# An antibody Fv against a Pseudomonas lysozyme inhibitor

A surface that mixes nonpolar side chains with charges and exposed backbone poses a double problem: a partner must cover the greasy parts while compensating the polar groups for any water it displaces. The site on this C-type lysozyme inhibitor domain-containing protein from Pseudomonas was such a surface, built from strands and their adjoining loops.

Target sequence: MRLYGVTLTLLALLGGCVSQPGGAPWTHWVCDGDIDLHWRHVDGAADQVEVRLEATERVYQLNRQEVGSGTFYTDGQLAFHSKGKQGLVYWAQTDELIGRGCKAPGK

Starting antibody Fv: VH: EVTLKESGPALVKPTQTLTLTCTFSGFLLATSDNDAGWIRQPPGKALEWLANIDSDDEKVYNPSLKNRLTISKDTSKNQVVLTMTNMDPVDTATYYCARLILGYMDVWGQGTMVTVSS VL: DIQMTQSPSSLSASVGDRVTITCLASEDIKQLLAWYQQKPGKAPKLLIYAAKYLESGVPSRFSGSGSGTDYTLTISSLQPEDFATYYCQQIKALPFTFGGGTKVEIK

Here is the predicted structure of the unmutated complex.
């Protein structure tokens, strides 16, 4: 009987999301114009998300506002409006749009 | 190109139930994350929102009409359906369906005129 | 319900004029507002979303501004094809109410 696969089955088959240190896994969305958005819920704060934009080192912590369509998060500077698997992200105090049509890549 | 088309009766008698169908073309409801909704406009008057249905089949209705409205999807036919009970002459309007993204109605059907009279 | 008061209800202007239409919300709608254009006998068309961003294909002479309760649609140089009725809509809270409309007539 040969010693197959059992001893050679490496944990290299670990797929899926990898948690960031100190928090939940990041959700990656891509907006129109290939703009990257990463966001996650904050552990122990059901009304907060963290948002990262386009390979920046800065993380924005946003609070939920009650709205009638989807979920709206803001810190007064950055706004993130999501519903289901789609989102809109923008600077609330300027006219600058960051991303529209934000959704999971490849879907 | 995404297009929407409303279909249903042009004439309905008072107390009858209206059923309107919105057919999507160039866009698949079964695989989309977009919402759909219904809006009406009485002749010469402002627009009035009626109902939305989201990609998870969750529904919201105008509270003033909630007892009379039912919205549903038939993804096999790529359709959204609105039912409105107990029609009255004040419900005479053009009825529009729309595709929504985050509550913004980015594509509208051409509308269908519904007249409610004896 | 959040009431949306549009003014003026109608106006006449010449080609090339700057046109300003206002929409007052009965409470803070957090820029969760759309502007629609409706030409006679046609369905409405989305012009502006999130109070200030142009929908794709909308001419740059259209702009939106405002925050809180006060919102404005501006046409910087009125064109003959801008003859239409304009509606605002809030999406902050159910029911998602429209303004009464502003009819723009070309002199």
């Amino acid at each position: 009987m040969r010693l197959y696969g059992v001893t050679l089955t490496l944990l290299a088959l670990l797929g899926g999301c990898v948690s960031q240190p100190g928090g939940a896994p990041w959700t990656h969305w891509v907006c129109d114009g290939d703009i990257d958005l990463h966001w996650r819920h904050v552990d122990g704060a059901a009304d907060q998300v963290e948002v990262r934009l386009e390979a920046t080192e800065r993380v924005y912590q946003l609070n939920r506002q009650e709205v009638g369509s989807g979920t709206f998060y803001t810190d007064g500077q950055l706004a993130f409006h999501s519903k289901g698997k789609q989102g809109l992200v923008y600077w609330a105090q300027t006219d600058e749009l960051i991303g529209r049509g934000c959704k999971a890549p490849g879907k | 190109e995404v297009t929407l088309k409303e279909s249903g009766p042009a004439l309905v008698k008072p107390t009858q139930t209206l059923t309107l169908t919105c057919t999507f073309s160039g866009f698949l409801l079964a695989t989309s994350d977009n919402d759909a909704g219904w809006i009406r406009q009485p002749p010469g008057k402002a627009l009035e929102w009626l109902a939305n249905i989201d990609s998870d089949d969750e529904k919201v209705y105008n509270p003033s009409l909630k007892n009379r409205l039912t919205i549903s999807k038939d993804t096999s036919k790529n359709q959204v359906v609105l039912t409105m009970t107990n029609m009255d002459p004040v419900d005479t309007a053009t009825y529009y369906c729309a595709r929504l993204i985050l509550g913004y109605m980015d594509v509208w059907g051409q509308g269908t005129m519904v007249t409610v009279s004896s | 319900d959040i009431q949306m008061t549009q003014s003026p209800s109608s106006l006449s202007a010449s080609v090339g004029d700057r046109v300003t239409i206002t929409c007052l919300a009965s409470e803070d709608i957090k820029q969760l507002l759309a502007w629609y254009q409706q030409k006679p006998g046609k369905a409405p068309k989305l012009l502006i979303y999130a109070a200030k961003y142009l929908e794709s294909g909308v001419p740059s002479r259209f702009s939106g501004s405002g925050s809180g309760t006060d919102y404005t649609l501006t046409i910087s140089s009125l064109q003959p094809e801008d003859f239409a009725t304009y509606y605002c809509q809030q999406i902050k809270a159910l029911p998602f109410t429209f303004g009464g409309g502003t009819k723009v007539e070309i002199k």

The structures and binding outcomes described here were all predicted by computation, and none was measured. Binder residues are marked heavy or light, and numbering runs sequentially along each chain, without an antibody numbering scheme. Each mutant was made from, and compared with, the baseline, meaning the best design up to that point.

## 1. Heavy D54->E

Heavy D54->E, in CDR-H2, made the Fv less likely to bind, by the model, and was dropped. The aspartate had rested against target K83 and formed a salt bridge with it, whereas the mutant could not be placed reliably. Glutamate keeps the charge but adds a methylene, so the pairing probably depended on reach as well as charge.

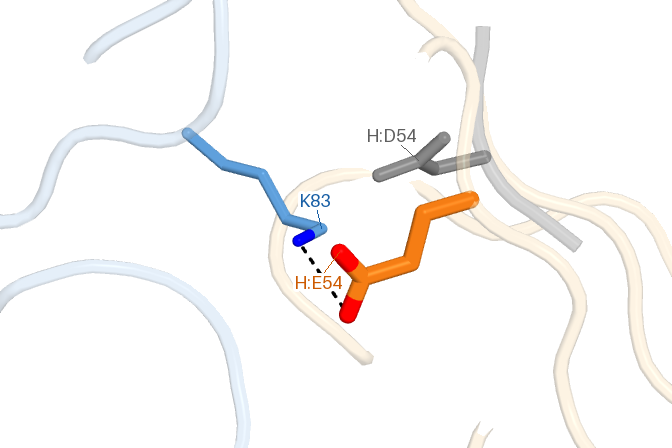
Heavy D54->E beside target K83, with the old side chain in gray, the new one in orange and the target residue in blue. Each close-up shows one of several predicted models, with close polar atoms joined by dashes; the discussion ignores those that don't recur across predictions.

## 2. Light Y49->I

The framework mutation light Y49->I gave a design that the model judged more likely to bind, and it became the baseline. Like tyrosine, isoleucine lay against target L88 and R100. The backbone of light L54 gained a hydrogen bond to target R100, while light K52 lost its bonds to the backbone of target W91 and A92, and heavy D54 lost its packing against target K83. A smaller aliphatic group may have let the neighboring loop settle differently, though this mixed exchange did not establish the cause.

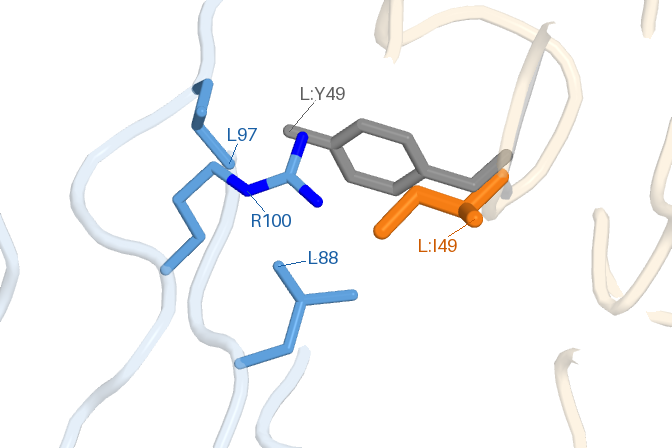
Light Y49->I with target L88, L97 and R100.

## 3. Light K52->A

With light K52->A in CDR-L2, the predicted likelihood of binding was about the same, and the baseline stood. Alanine kept contact with target D95 but gave up lysine's hydrogen bond to the backbone of target T94. New hydrogen bonds may have compensated: light Q31 reached target D95 and the backbone of A92, and light Y53 reached the backbone of target D95.

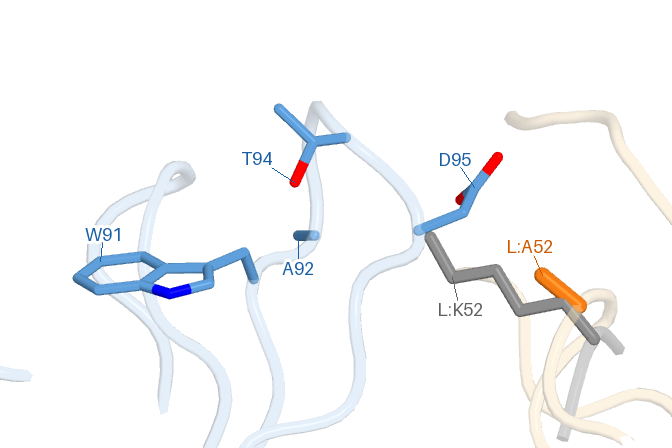
Light K52->A with target W91, A92, T94 and D95.

## 4. Heavy L102->A

The model rated heavy L102->A, in CDR-H3, far less likely to bind, so leucine stayed. It had covered the target strand residues H81, S82, K83 and G87, and no dependable arrangement emerged for the mutant. A methyl group presumably could not fill the space or bury the surface that leucine had.

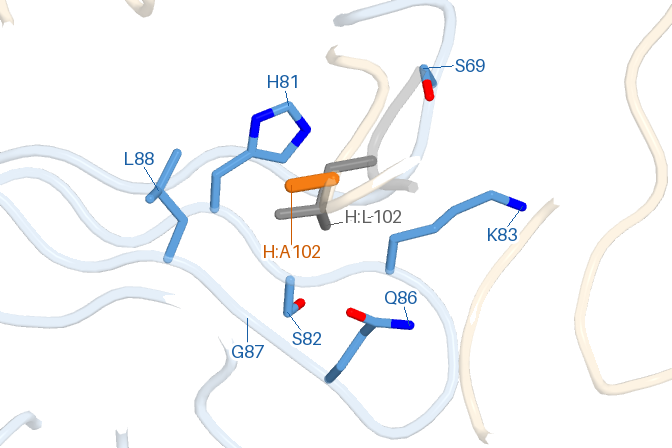
Heavy L102->A among target S69, H81, S82, K83, Q86, G87 and L88.

## 5. Light A50->Y

Light A50->Y, in CDR-L2, left the design far less likely to bind in the prediction and was discarded. Alanine had sat directly against target Y90. With tyrosine the complex was too uncertain to interpret, but a plausible explanation was that a phenol ring did not fit where a methyl group had already reached the target.

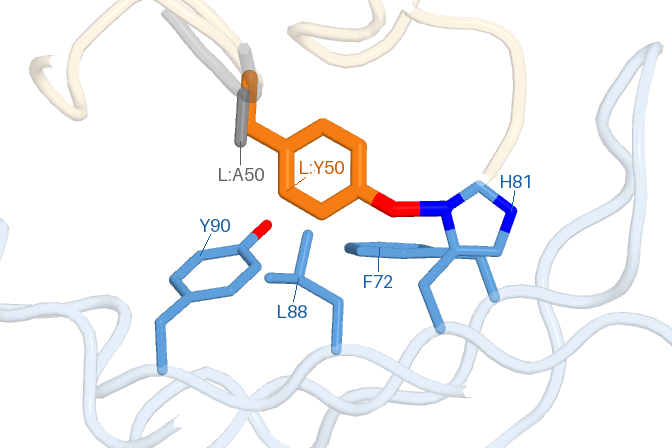
Light A50->Y with target F72, H81, L88 and Y90.

## 6. Heavy D35->S

After heavy D35->S in CDR-H1, binding was computed to be less likely, and aspartate was retained. Its salt bridge and close contact with target K83 gave way to a glancing approach by serine. A short, neutral side chain cannot balance a lysine's charge, which probably accounted for the loss.

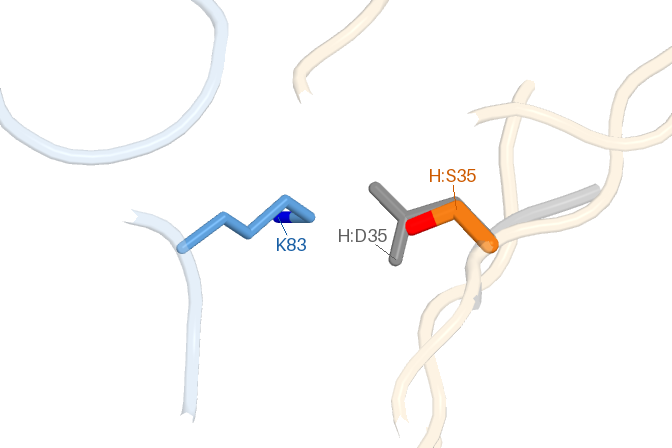
Heavy D35->S beside target K83.

## 7. Light F96->H

The CDR-L3 mutant light F96->H was less likely to bind, by the model, and was set aside. Both rings lay against target G68, and heavy D54 even regained its packing against target K83, so the contacts did not explain the decline. The more polar imidazole may have been costlier to remove from water.

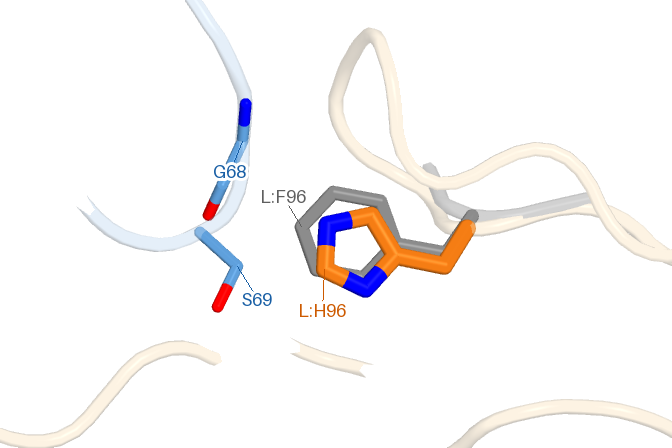
Light F96->H with target G68 and S69.

## 8. Light L32->P

Light L32->P, in CDR-L1, made predicted binding far less likely, and the baseline was kept. Leucine had spanned the nonpolar side chains of target V67 and F72, while the proline mutant found no convincing position on the target. Proline has less reach, lacks an amide hydrogen and restricts the backbone, so either lost packing or a distorted loop could have been responsible.

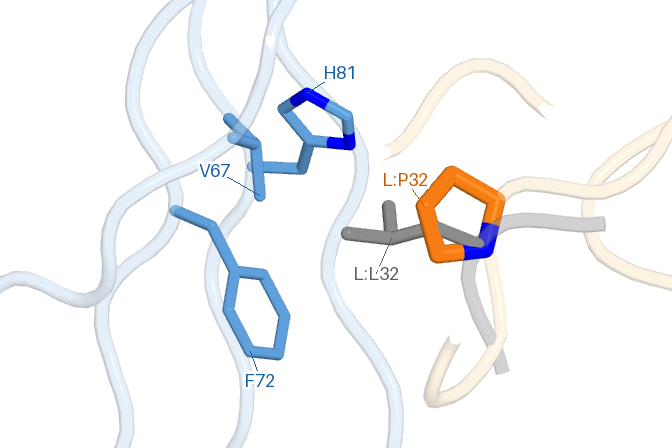
Light L32->P with target V67, F72 and H81.

## 9. Light Y53->T

Carrying light Y53->T in CDR-L2, the Fv was far less likely to bind according to the model, and the mutation was rejected. Tyrosine had lain across target Y90, D95, E96 and L97 and hydrogen-bonded to the backbone of E96. The mutant's placement was unreliable, but small, branched threonine probably could not replace the broad face of the ring.

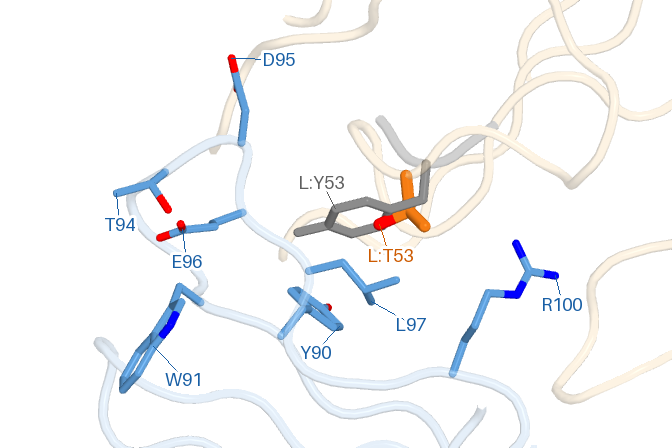
Light Y53->T with target Y90, D95, E96, L97 and their neighbors.

## 10. Light Y53->F

Carrying light Y53->F, the Fv was more likely to bind according to the model, and this became the baseline. Phenylalanine stayed against target Y90, E96 and L97, giving up the D95 contact and the hydrogen bond to E96. Meanwhile light Q31 bonded to the backbone of target A92, and light K52 recovered its bonds to the backbone of target W91 and A92.

Taken with the threonine result, this suggested that the ring mattered and the hydroxyl was dispensable. A hydrogen bond at an interface replaces bonds to water, so it need not bring a net gain.

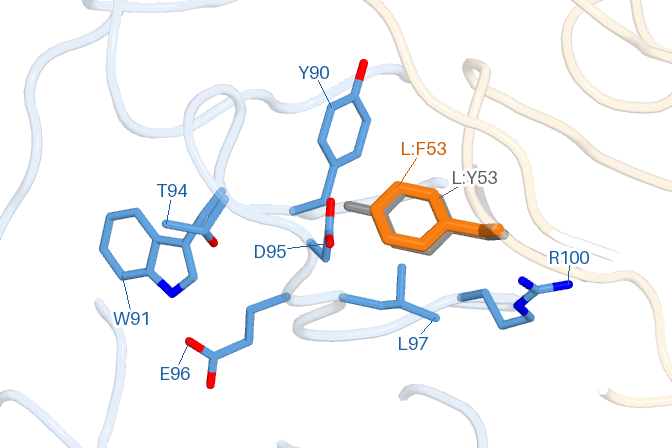
Light Y53->F with target Y90, D95, E96, L97 and their neighbors.

## 11. Heavy N34->V

Heavy N34->V, in CDR-H1, left the computed chance of binding essentially unchanged and was not adopted. Asparagine had only grazed target Q86 in the baseline, and valine made no persistent contact. Neighboring heavy D33 exchanged its packing against target Q86 for a hydrogen bond from its own backbone, so apparently little was lost overall.

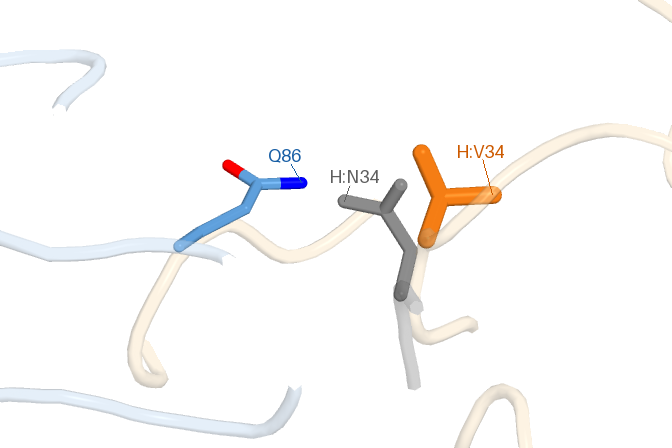
Heavy N34->V beside target Q86.

## 12. Heavy D33->Y

The model found heavy D33->Y, also in CDR-H1, about as likely to bind as the baseline, which remained in place. Tyrosine preserved contact with target K85 and Q86 but lacked aspartate's hydrogen bond to the K85 backbone. Despite the nearby lysine, this position did not appear to require a negative charge.

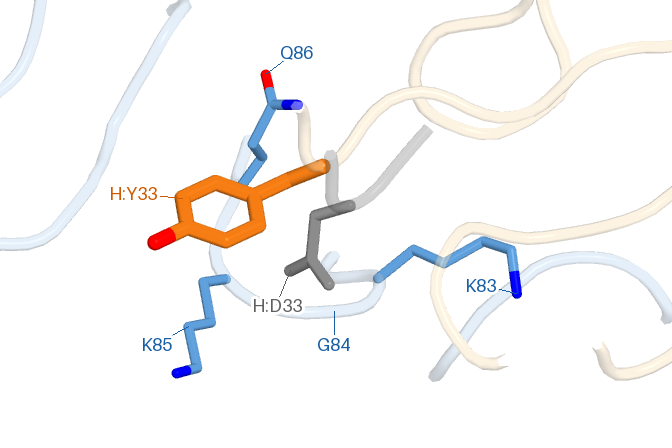
Heavy D33->Y with target K83, G84, K85 and Q86.

## 13. Heavy I101->M

With heavy I101->M in CDR-H3, binding was predicted to be neither more nor less likely, and isoleucine stayed. Each side chain merely brushed target Q86. So marginal a contact probably gave the target little means of distinguishing a branched chain from a flexible one.

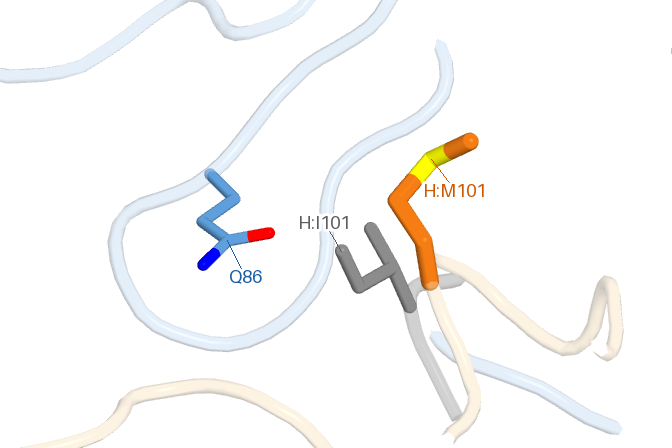
Heavy I101->M beside target Q86.

## 14. Light F96->M

Light F96->M made no appreciable difference to the modelled likelihood of binding and was not carried forward. Methionine lost the ring's steady contact with target G68, but light L94 now met that glycine and light I91 formed a backbone-to-backbone hydrogen bond with it. Elsewhere, heavy D54 gained packing against target K83, and light K52 lost packing against target D95. Since methionine was tolerated and histidine was not, nonpolar character may have mattered more here than a ring.

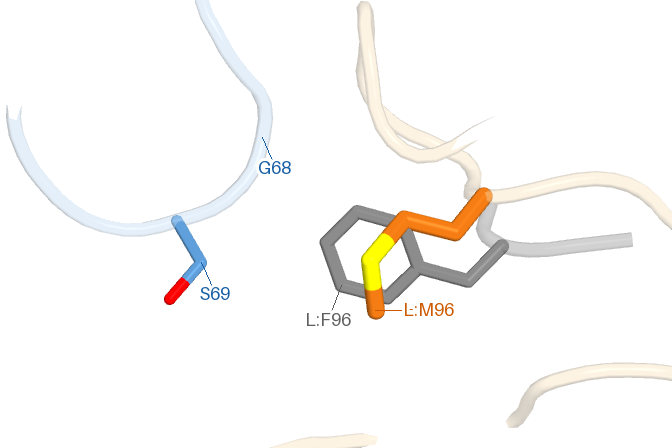
Light F96->M with target G68 and S69.

## 15. Light I91->V

The CDR-L3 mutant light I91->V was about equally likely to bind, by the model, so the baseline held. Isoleucine had skimmed target G68, S69 and H81, and valine skimmed V67, G68 and S69. Light K52, F53 and L94 gained contacts with target T94, D95 and G68, respectively, while heavy L102 lost contact with target G87 and light L54 lost its bond to target R100. These shifts may have roughly cancelled.

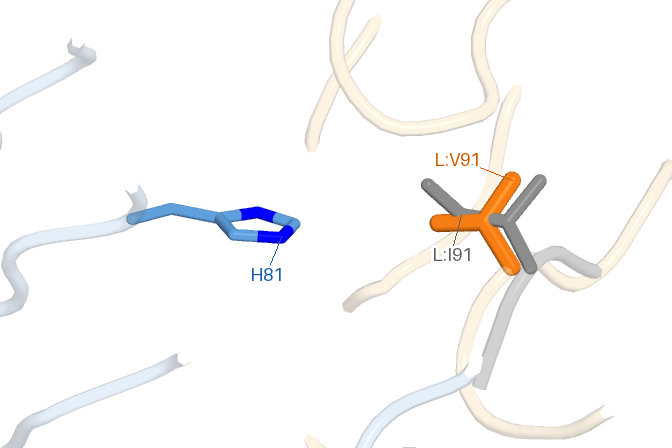
Light I91->V beside target H81.

## 16. Light K30->I

Light K30->I, in CDR-L1, made the design more likely to bind in the prediction and was taken into the baseline. Lysine had made only faint contact with target Q65 and F72, whereas isoleucine settled against F72. A branched hydrocarbon probably suited that aromatic ring better than a flexible, charged chain, extending the nonpolar contact made by light L32.

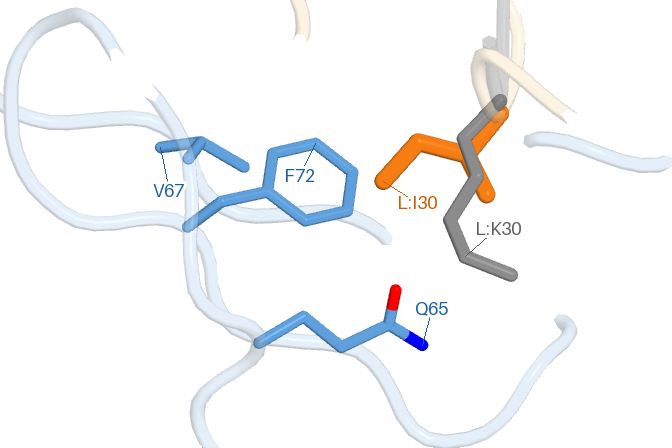
Light K30->I with target Q65, V67 and F72.

## The resulting design and the preferences of the site

The best design combined light K30->I, Y49->I and Y53->F with an unchanged heavy chain. By the model, it was far more likely to bind than the starting Fv, and its interface was predicted with confidence.

Final sequence: VH: EVTLKESGPALVKPTQTLTLTCTFSGFLLATSDNDAGWIRQPPGKALEWLANIDSDDEKVYNPSLKNRLTISKDTSKNQVVLTMTNMDPVDTATYYCARLILGYMDVWGQGTMVTVSS VL: DIQMTQSPSSLSASVGDRVTITCLASEDIIQLLAWYQQKPGKAPKLLIIAAKFLESGVPSRFSGSGSGTDYTLTISSLQPEDFATYYCQQIKALPFTFGGGTKVEIK

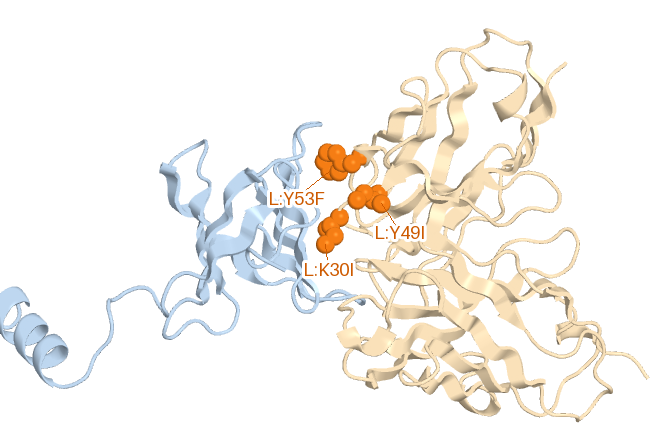
The whole final complex, with the target in pale blue, the binder in pale orange and the side chains that differ from the start as orange spheres.

The predictions favored nonpolar side chains sized to their places: leucine at heavy 102 over the target strands around H81 and L88, isoleucine at light 30 and leucine at light 32 against target F72, and isoleucine at light 49 against target L88. Near target Y90, they favored a small residue at light 50 and an aromatic ring at light 53, preferably phenylalanine.

Among charged contacts, they favored aspartates at heavy 35 and 54, both paired with target K83. Light E55 also formed a salt bridge with target R100, although its contribution was not tested. Heavy 33, 34 and 101 and light 52 and 91 each tolerated the one replacement tried, and light 96 accepted phenylalanine or methionine.

The predictions argued against shrinking heavy 102, removing the ring at light 53, crowding light 50, placing proline at light 32 or histidine at light 96, and neutralizing heavy 35 or lengthening heavy 54 beside target K83.